Designing a minibinder against FliT

A tyrosine sits near the middle of our site, offering a binder both a ring to lean on and a hydroxyl for hydrogen bonds. It belongs to the target, the flagellar protein FliT from Paenibacillus.

Here is the target sequence: MSLSNNGKDWVAEWLMQLKDYYLEILKEPSFEAYERVSSHINKCYEELAIYSIGPEHKTELQEIQRYHHQLIDIIQFEQSQLRNKMDLLDRKQAANNQYQRYQASQESFFLDRKQ

And here is our starting minibinder, 90 residues long: MSELSPEERARLAARRARREAIRESLLAQRAELERQIAEVEARQKELKKEGSTIAVIAALLQAWFERDRLVGKLGRIDILLEFIDEQLEE

Predicted starting complex, target first:
Amino acid sequence: MSLSNNGKDWVAEWLMQLKDYYLEILKEPSFEAYERVSSHINKCYEELAIYSIGPEHKTELQEIQRYHHQLIDIIQFEQSQLRNKMDLLDRKQAANNQYQRYQASQESFFLDRKQ
Amino acid sequence: MSELSPEERARLAARRARREAIRESLLAQRAELERQIAEVEARQKELKKEGSTIAVIAALLQAWFERDRLVGKLGRIDILLEFIDEQLEE
């Protein structure tokens, strides 16, 4: 059961704040945003732990779980893109190393022509 | 080719040493994250033993949120370690 001070449902207020932080991340999602907002989200959960969360809040809790799943999907996609970027950089460095060896070989060939 | 100048050899050695230092730092960060993840997972397991999910739902969601954050950090470190290991193999 949610507790009320001055007629206010504090569980509802903290759940709304928590949802707003998830939506803030999802507005321009990135792992950096997840990290930046994480202390605020943790505070919301800490405040919610003070109260008994009644079944009337089930829909809001399910919505927060859905936002979390969306966030994780985006973070996993971001990691896959980062891995692709790193693989591309590695292939460029390997190709450049082969080109540098080729250039050195061609330079040595031209120098040896002075016979 | 083995025709690198002493200056070029020194530059390559310094680059390798820097990459080795970065690798050691990433491995240390990885080990600390693994410890933190294990702590959160142990907390989740204890919370699930307490029965009713309504009574502990906020704590379970918080642990879930934090675990996934730490796993995300670990994944990024693993990607960087793979890249550094490939650079050191070359």

That tyrosine is the target's Tyr34, and the binder lays its second helix across it. A script chooses the mutations, and each step is compared with the best design so far, our working design. Every structure and outcome here is a computed prediction, untested by experiment.

We begin with F65H and R76Y. Should the binder carry both, its predicted affinity rises. At binder position 65, histidine gives up phenylalanine's contacts with the target's Tyr22, Tyr45 and His68, but adds a hydrogen bond to Tyr34. At 76, tyrosine trades a salt bridge with the target's Glu78 for a hydrogen bond, keeps Phe31, and reaches Gln79 and Leu82. Polar rings plausibly suit these partly polar surfaces, though we can't divide the credit. We keep both.

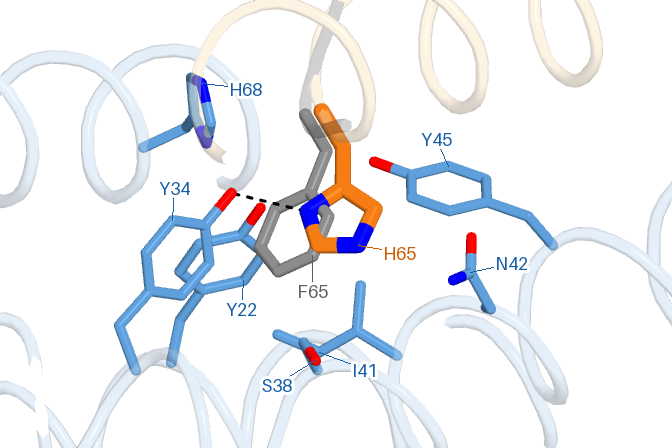
Here is F65H, with the old side chain gray, the new one orange, and target residues including Tyr34, Ser38 and Ile41 blue. These views use one predicted model apiece and draw its polar contacts as dashes; a bond that most other predictions lack is treated as absent in the text.

The H65N and F83Y variant, set against the working design, is predicted to be an equivalent binder. The binder's Asn65 hydrogen-bonds to the target's Tyr22, Tyr34 and His68 but leaves Ser38 and Ile41, perhaps an even trade. Its Tyr83 touches the target's Asp90 as well as Met86. We keep neither.

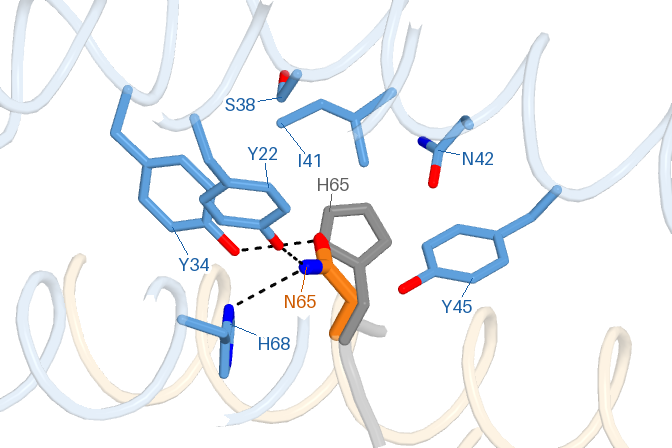
H65N appears among the target's Tyr22, Tyr34, Ser38 and His68.

Against the working design, Q62W with H65E is predicted to leave binding about unchanged. The binder's Trp62 stays on the target's Tyr45 and adds Glu46 and a hydrogen bond to Asn42. Its Glu65 still bonds to the target's Tyr34, while resting against Ile41, Tyr45 and His68. New contacts need not mean a gain, and the working design stands.

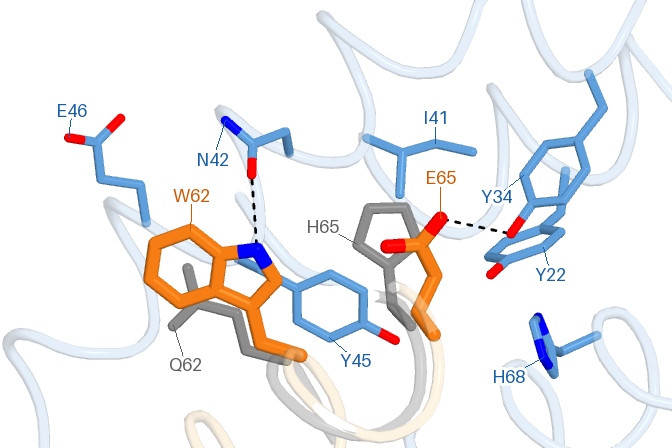
H65E and Q62W are shown with the target's Tyr34, Asn42, Tyr45 and Glu46.

If we mutate the binder by I54E and A55N, we can expect it to bind more strongly. Before, its Ile54 only grazes the target's Ile53, and its Ala55 has no steady partner. Now the binder's Glu54 lies along the target's Ile53, Gly54, Pro55, Lys58 and Leu61, while its Asn55 hydrogen-bonds to the target backbone at Tyr51 and Ile53. Loops often leave backbone groups free for an amide to meet, so the pair may fasten this end of the helix. Both join the working design.

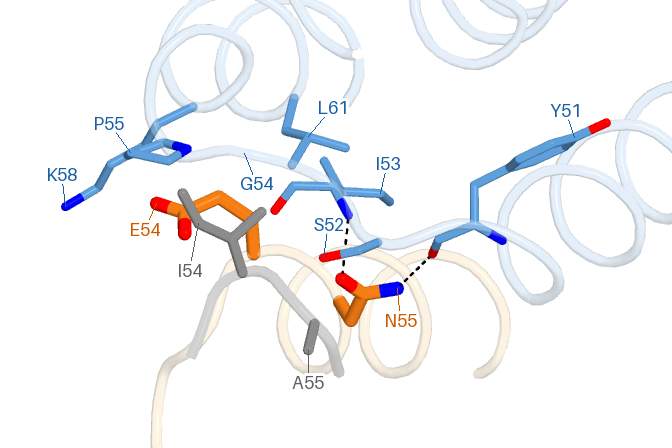
I54E and A55N sit beside the target's Tyr51 through Pro55, Lys58 and Leu61.

The H65F and G72Y variant probably binds worse, by the prediction. The binder's Phe65 regains the target's Tyr22 and His68 but loses hydrogen bonds to Tyr34 and Ser38, keeping only the backbone bond with Tyr34. Its Tyr72 puts a large ring against the target's Phe31, Tyr34, Ile75 and Gln79, where glycine has no side chain, and the binder shifts. Either crowding or the lost bonds could be responsible. We drop both.

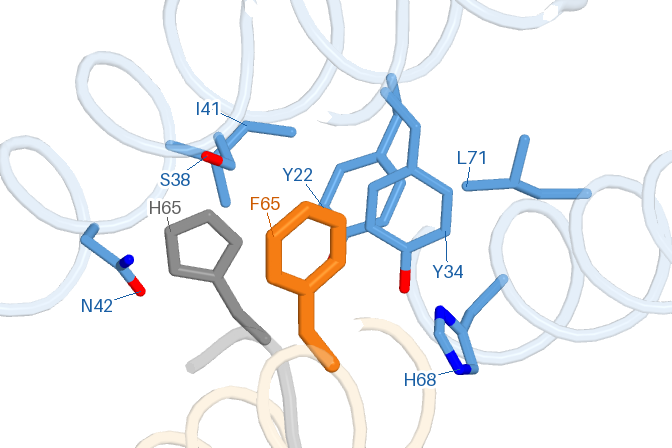
H65F is surrounded by the target's Tyr22, Tyr34, Ser38 and His68.

Should the binder carry Q62K and Y76F, its computed affinity holds steady. Its Lys62 keeps the target's Tyr45 but loses the hydrogen bond to Asn42. Its Phe76 keeps the ring's packing but cannot bond to the target's Glu78. Neither bond looks essential, and we stay with the working design.

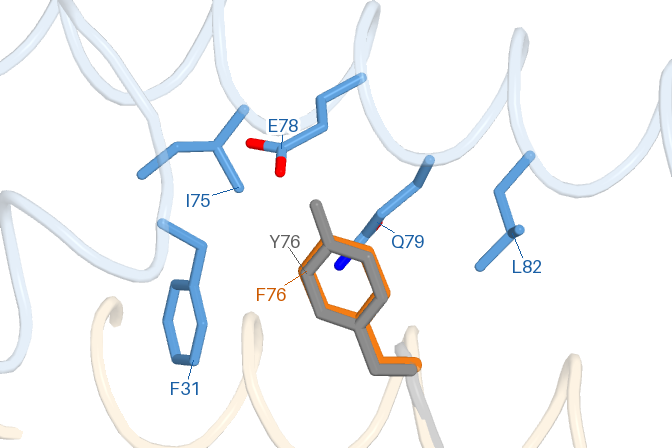
Y76F faces the target's Phe31, Glu78, Gln79 and Leu82.

The Q62K and E90H variant is modelled as an equivalent binder too. The bond to the target's Asn42 goes again, and binder position 90, at the chain's tip, has no lasting contact either way. Neither is carried forward.

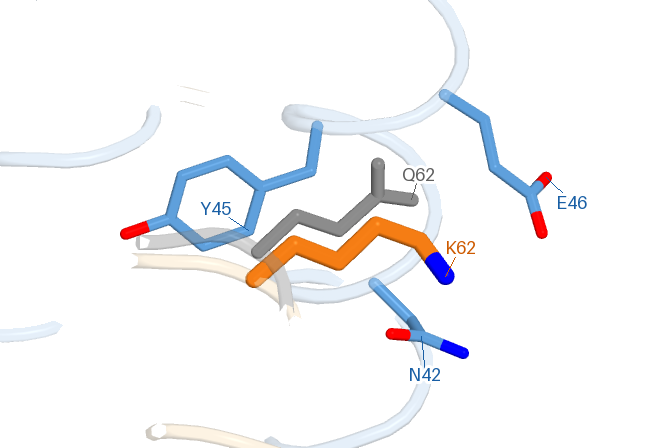
Q62K appears with the target's Asn42, Tyr45 and Glu46.

Against the working design, R69E with Y76F is predicted to give a poorer binder. The binder's Arg69 forms a salt bridge with the target's Glu35, and glutamate turns that into a meeting of like charges, despite a new hydrogen bond to the target's Ser38. Since Y76F is tolerated in an earlier step, the charge reversal is the likelier cause. We discard the pair.

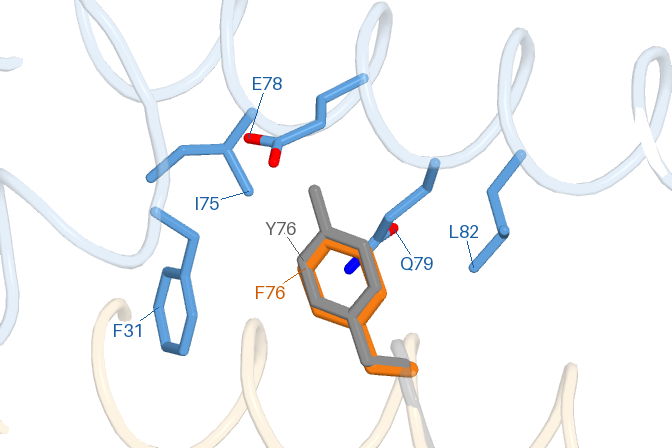
Y76F is shown near the target's Phe31, Glu78 and Leu82, with the old binder laid onto the new pose.

If we introduce L61K and E86P, the binder is expected to bind far less strongly. No reliable bound arrangement emerges, so we can reason only from the old contacts. The binder's Leu61 nestles against the target's Tyr45, Leu61 and Gln65, where a charge may be costly to bury. Proline at binder position 86 removes an acid near the target's Asp87 and Asp90, but may disrupt the helix. Both are dropped.

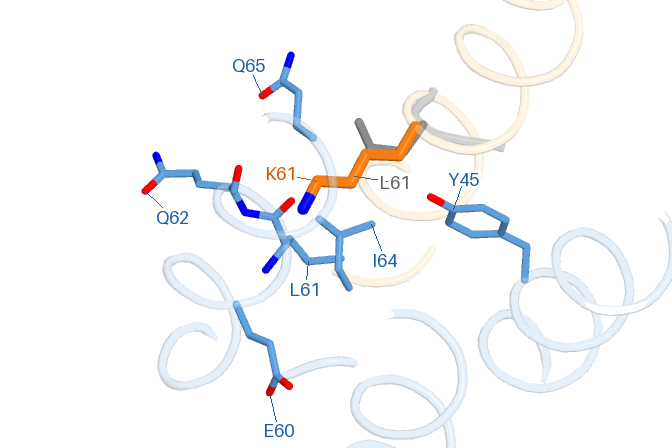
L61K, laid onto the earlier design's pose, appears with the target's Tyr45, Leu61 and Gln65.

The N55I and I57M variant probably binds about equally, as modelled. The binder's Ile55 still touches the target's Ser52 and Ile53 but loses the backbone hydrogen bonds. Its Met57 keeps the target's Leu61 and adds the target's Gln62. Either those bonds are dispensable or the added packing compensates. We adopt neither.

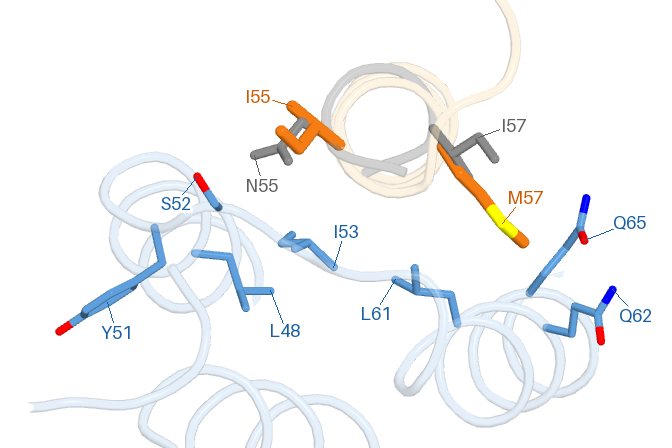
N55I and I57M lie near the target's Tyr51, Ser52, Ile53 and Leu61.

Should the binder carry G72S and E90H, its predicted affinity stays level. Its Ser72 retains the backbone hydrogen bond with the target's Gln79 and adds a contact with Phe31, while its His90 finds no steady partner. A small side chain seems to fit at 72, but the working design stands.

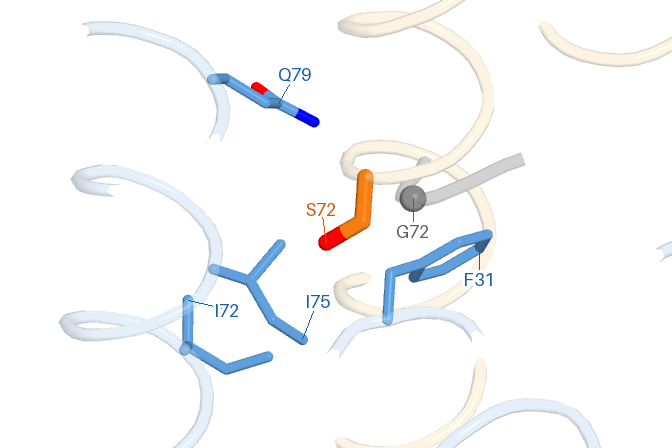
G72S is drawn with the target's Phe31, Ile72, Ile75 and Gln79.

The E66R and K73R variant, set against the working design, is computed to be an equivalent binder. Binder position 66 goes from brushing the target's Asn42 to hydrogen-bonding with it and pairing with Glu46. The binder's Arg73 keeps the target's Phe31 and adds a salt bridge to Glu35. Perhaps water competes too well for these charges. We keep neither.

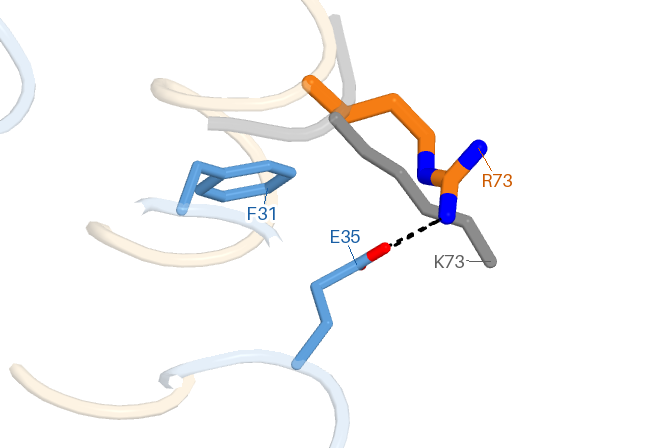
K73R sits beside the target's Phe31 and Glu35.

G72S with I79V is predicted to leave binding essentially unchanged. The binder's Ser72 again meets the target's Phe31, and its shorter Val79 lets go of the target's Gln79 while holding Leu82 and Arg83. The trim appears tolerated, but we don't take the pair forward.

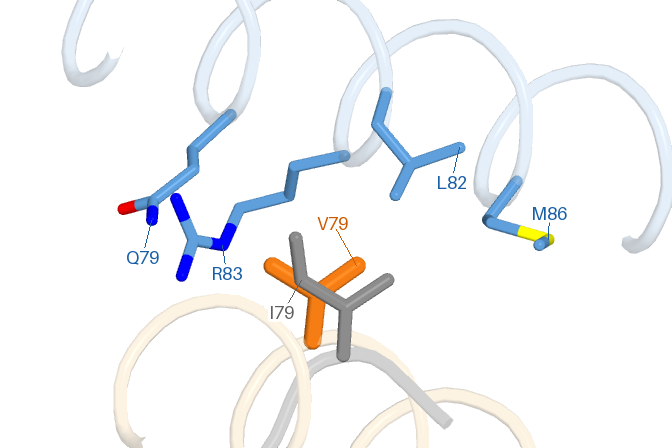
I79V faces the target's Gln79, Leu82, Arg83 and Met86.

If we make Y76F and E86N, the binder is expected to bind about as strongly. Its Phe76 preserves the ring contacts, and its Asn86 scarcely reaches the target's Asp90. Removing the like charge near the target's Asp87 and Asp90 brings no evident benefit, so the working design stays.

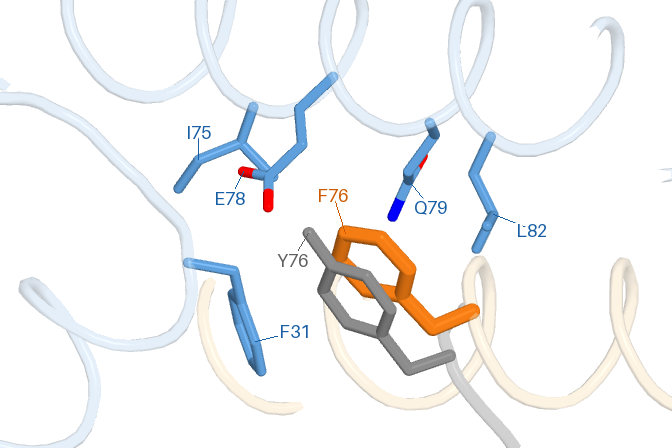
Y76F appears among the target's Phe31, Ile75, Glu78, Gln79 and Leu82.

The Y76S and D78K variant probably binds worse, according to the prediction. The binder's Ser76 loses the target's Phe31, Glu78 and Leu82 and only skims Gln79. Binder position 78 has no steady contact before or after, which points to the missing ring. We reject both.

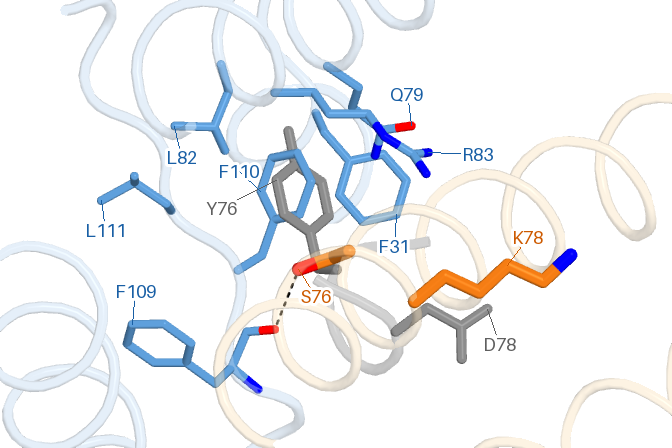
Y76S and D78K are shown with target residues including Phe31, Gln79, Leu82 and Arg83.

Should the binder carry Q62E and F83N, its predicted affinity falls sharply. The complex is too uncertain for us to read new contacts. The binder's Glu62 might repel the target's Glu46, and its Asn83 removes the ring that covers the target's Met86. We can't separate these possibilities, and both mutations go.

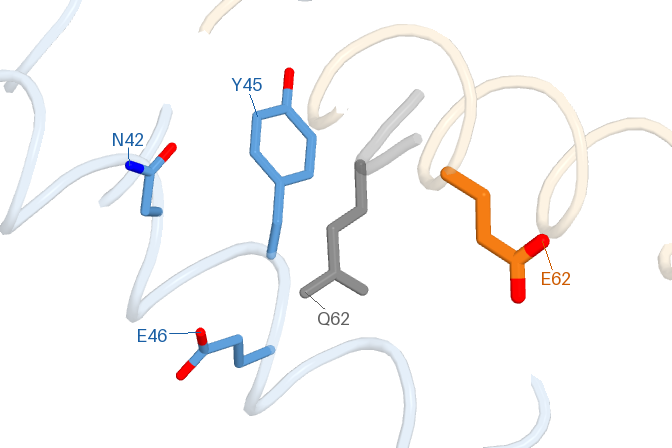
Q62E is drawn with the target's Asn42, Tyr45 and Glu46.

The E54A and E90V variant is modelled as a match for the working design. The binder's Ala54 keeps only the target's Ile53 and Lys58, but its neighbours pick up contacts with the target's Lys58 and Leu61. The binder's Val90 has no stable partner. Glutamate at 54 seems replaceable, though we leave the design as it is.

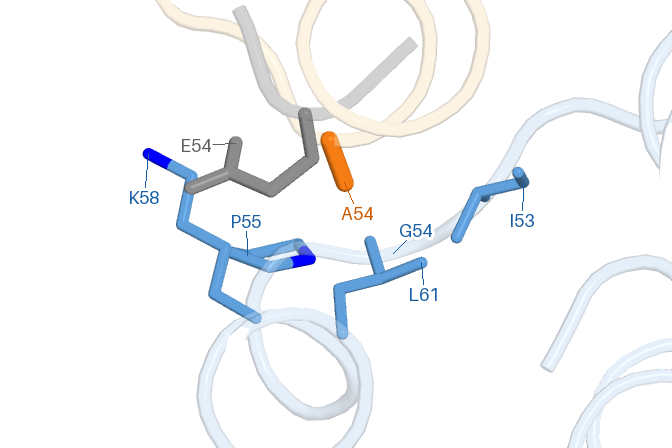
E54A lies beside the target's Ile53, Gly54, Pro55, Lys58 and Leu61.

Against the working design, Q62M with G75S is predicted to leave binding much the same. The binder's Met62 stays on the target's Tyr45, and its His65 takes over the bond to the target's Asn42, releasing the Ser38 backbone. Its Ser75 hardly reaches the target. Neither is retained.

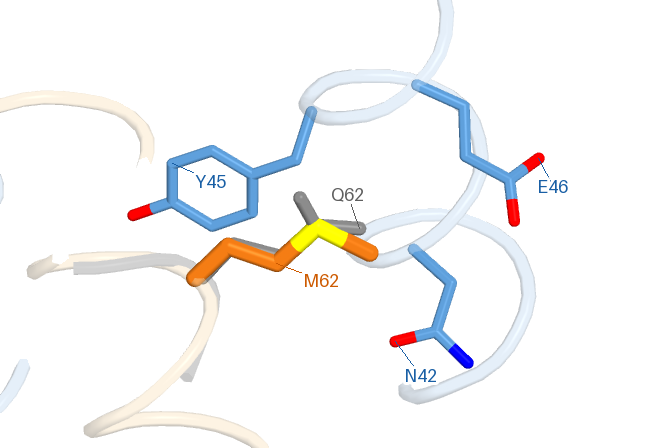
Q62M faces the target's Asn42, Tyr45 and Glu46.

If we introduce R67K and G72S, the binder is expected to bind about as strongly. Its position 67 makes no steady contact, and its Ser72 once more touches the target's Phe31. The binder shifts, for reasons the contacts don't reveal, and we keep neither.

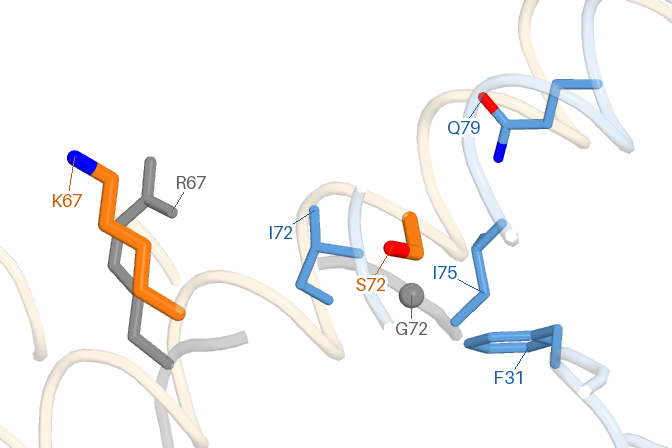
G72S and R67K appear with the target's Phe31, Ile72, Ile75 and Gln79.

So the best design comes from the fourth step. It carries I54E, A55N, F65H and R76Y, has a confidently modelled interface, and is predicted to bind far better than the start.

Here is its sequence: MSELSPEERARLAARRARREAIRESLLAQRAELERQIAEVEARQKELKKEGSTENVIAALLQAWHERDRLVGKLGYIDILLEFIDEQLEE

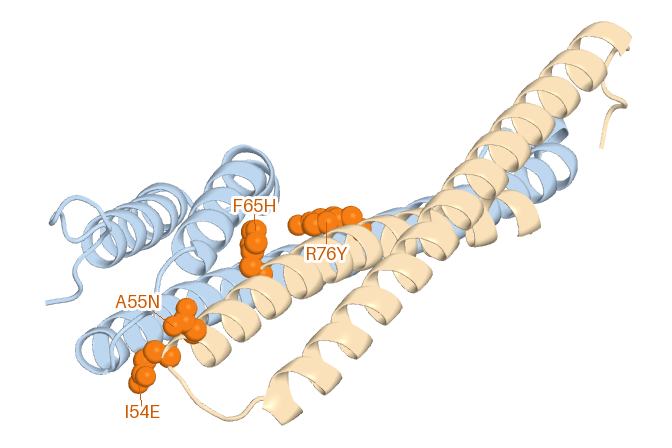
The whole complex shows the target in pale blue, the binder in pale orange, and the mutated side chains as orange spheres.

What does this target want? The predictions favor an aromatic ring at binder position 76, against the target's Phe31 and Leu82, and a hydrogen-bonding side chain at binder position 65, facing the target's Tyr34. They favor the binder's Arg69 opposite the target's Glu35, and contact from binder positions 54 and 55 to the target loop around Ile53, where glutamate and asparagine serve but are not the only options.

More tentatively, because the mutations come in pairs, they favor hydrophobic side chains at binder positions 61 and 83 and a small one at 72, while 62 accepts several side chains that reach the target's Tyr45. In the binder, they argue against an acid at 69 or losing the ring at 76, and they suggest caution with bulk at 72, charge at 61, an acid at 62, a small polar residue at 83, or proline within the helix.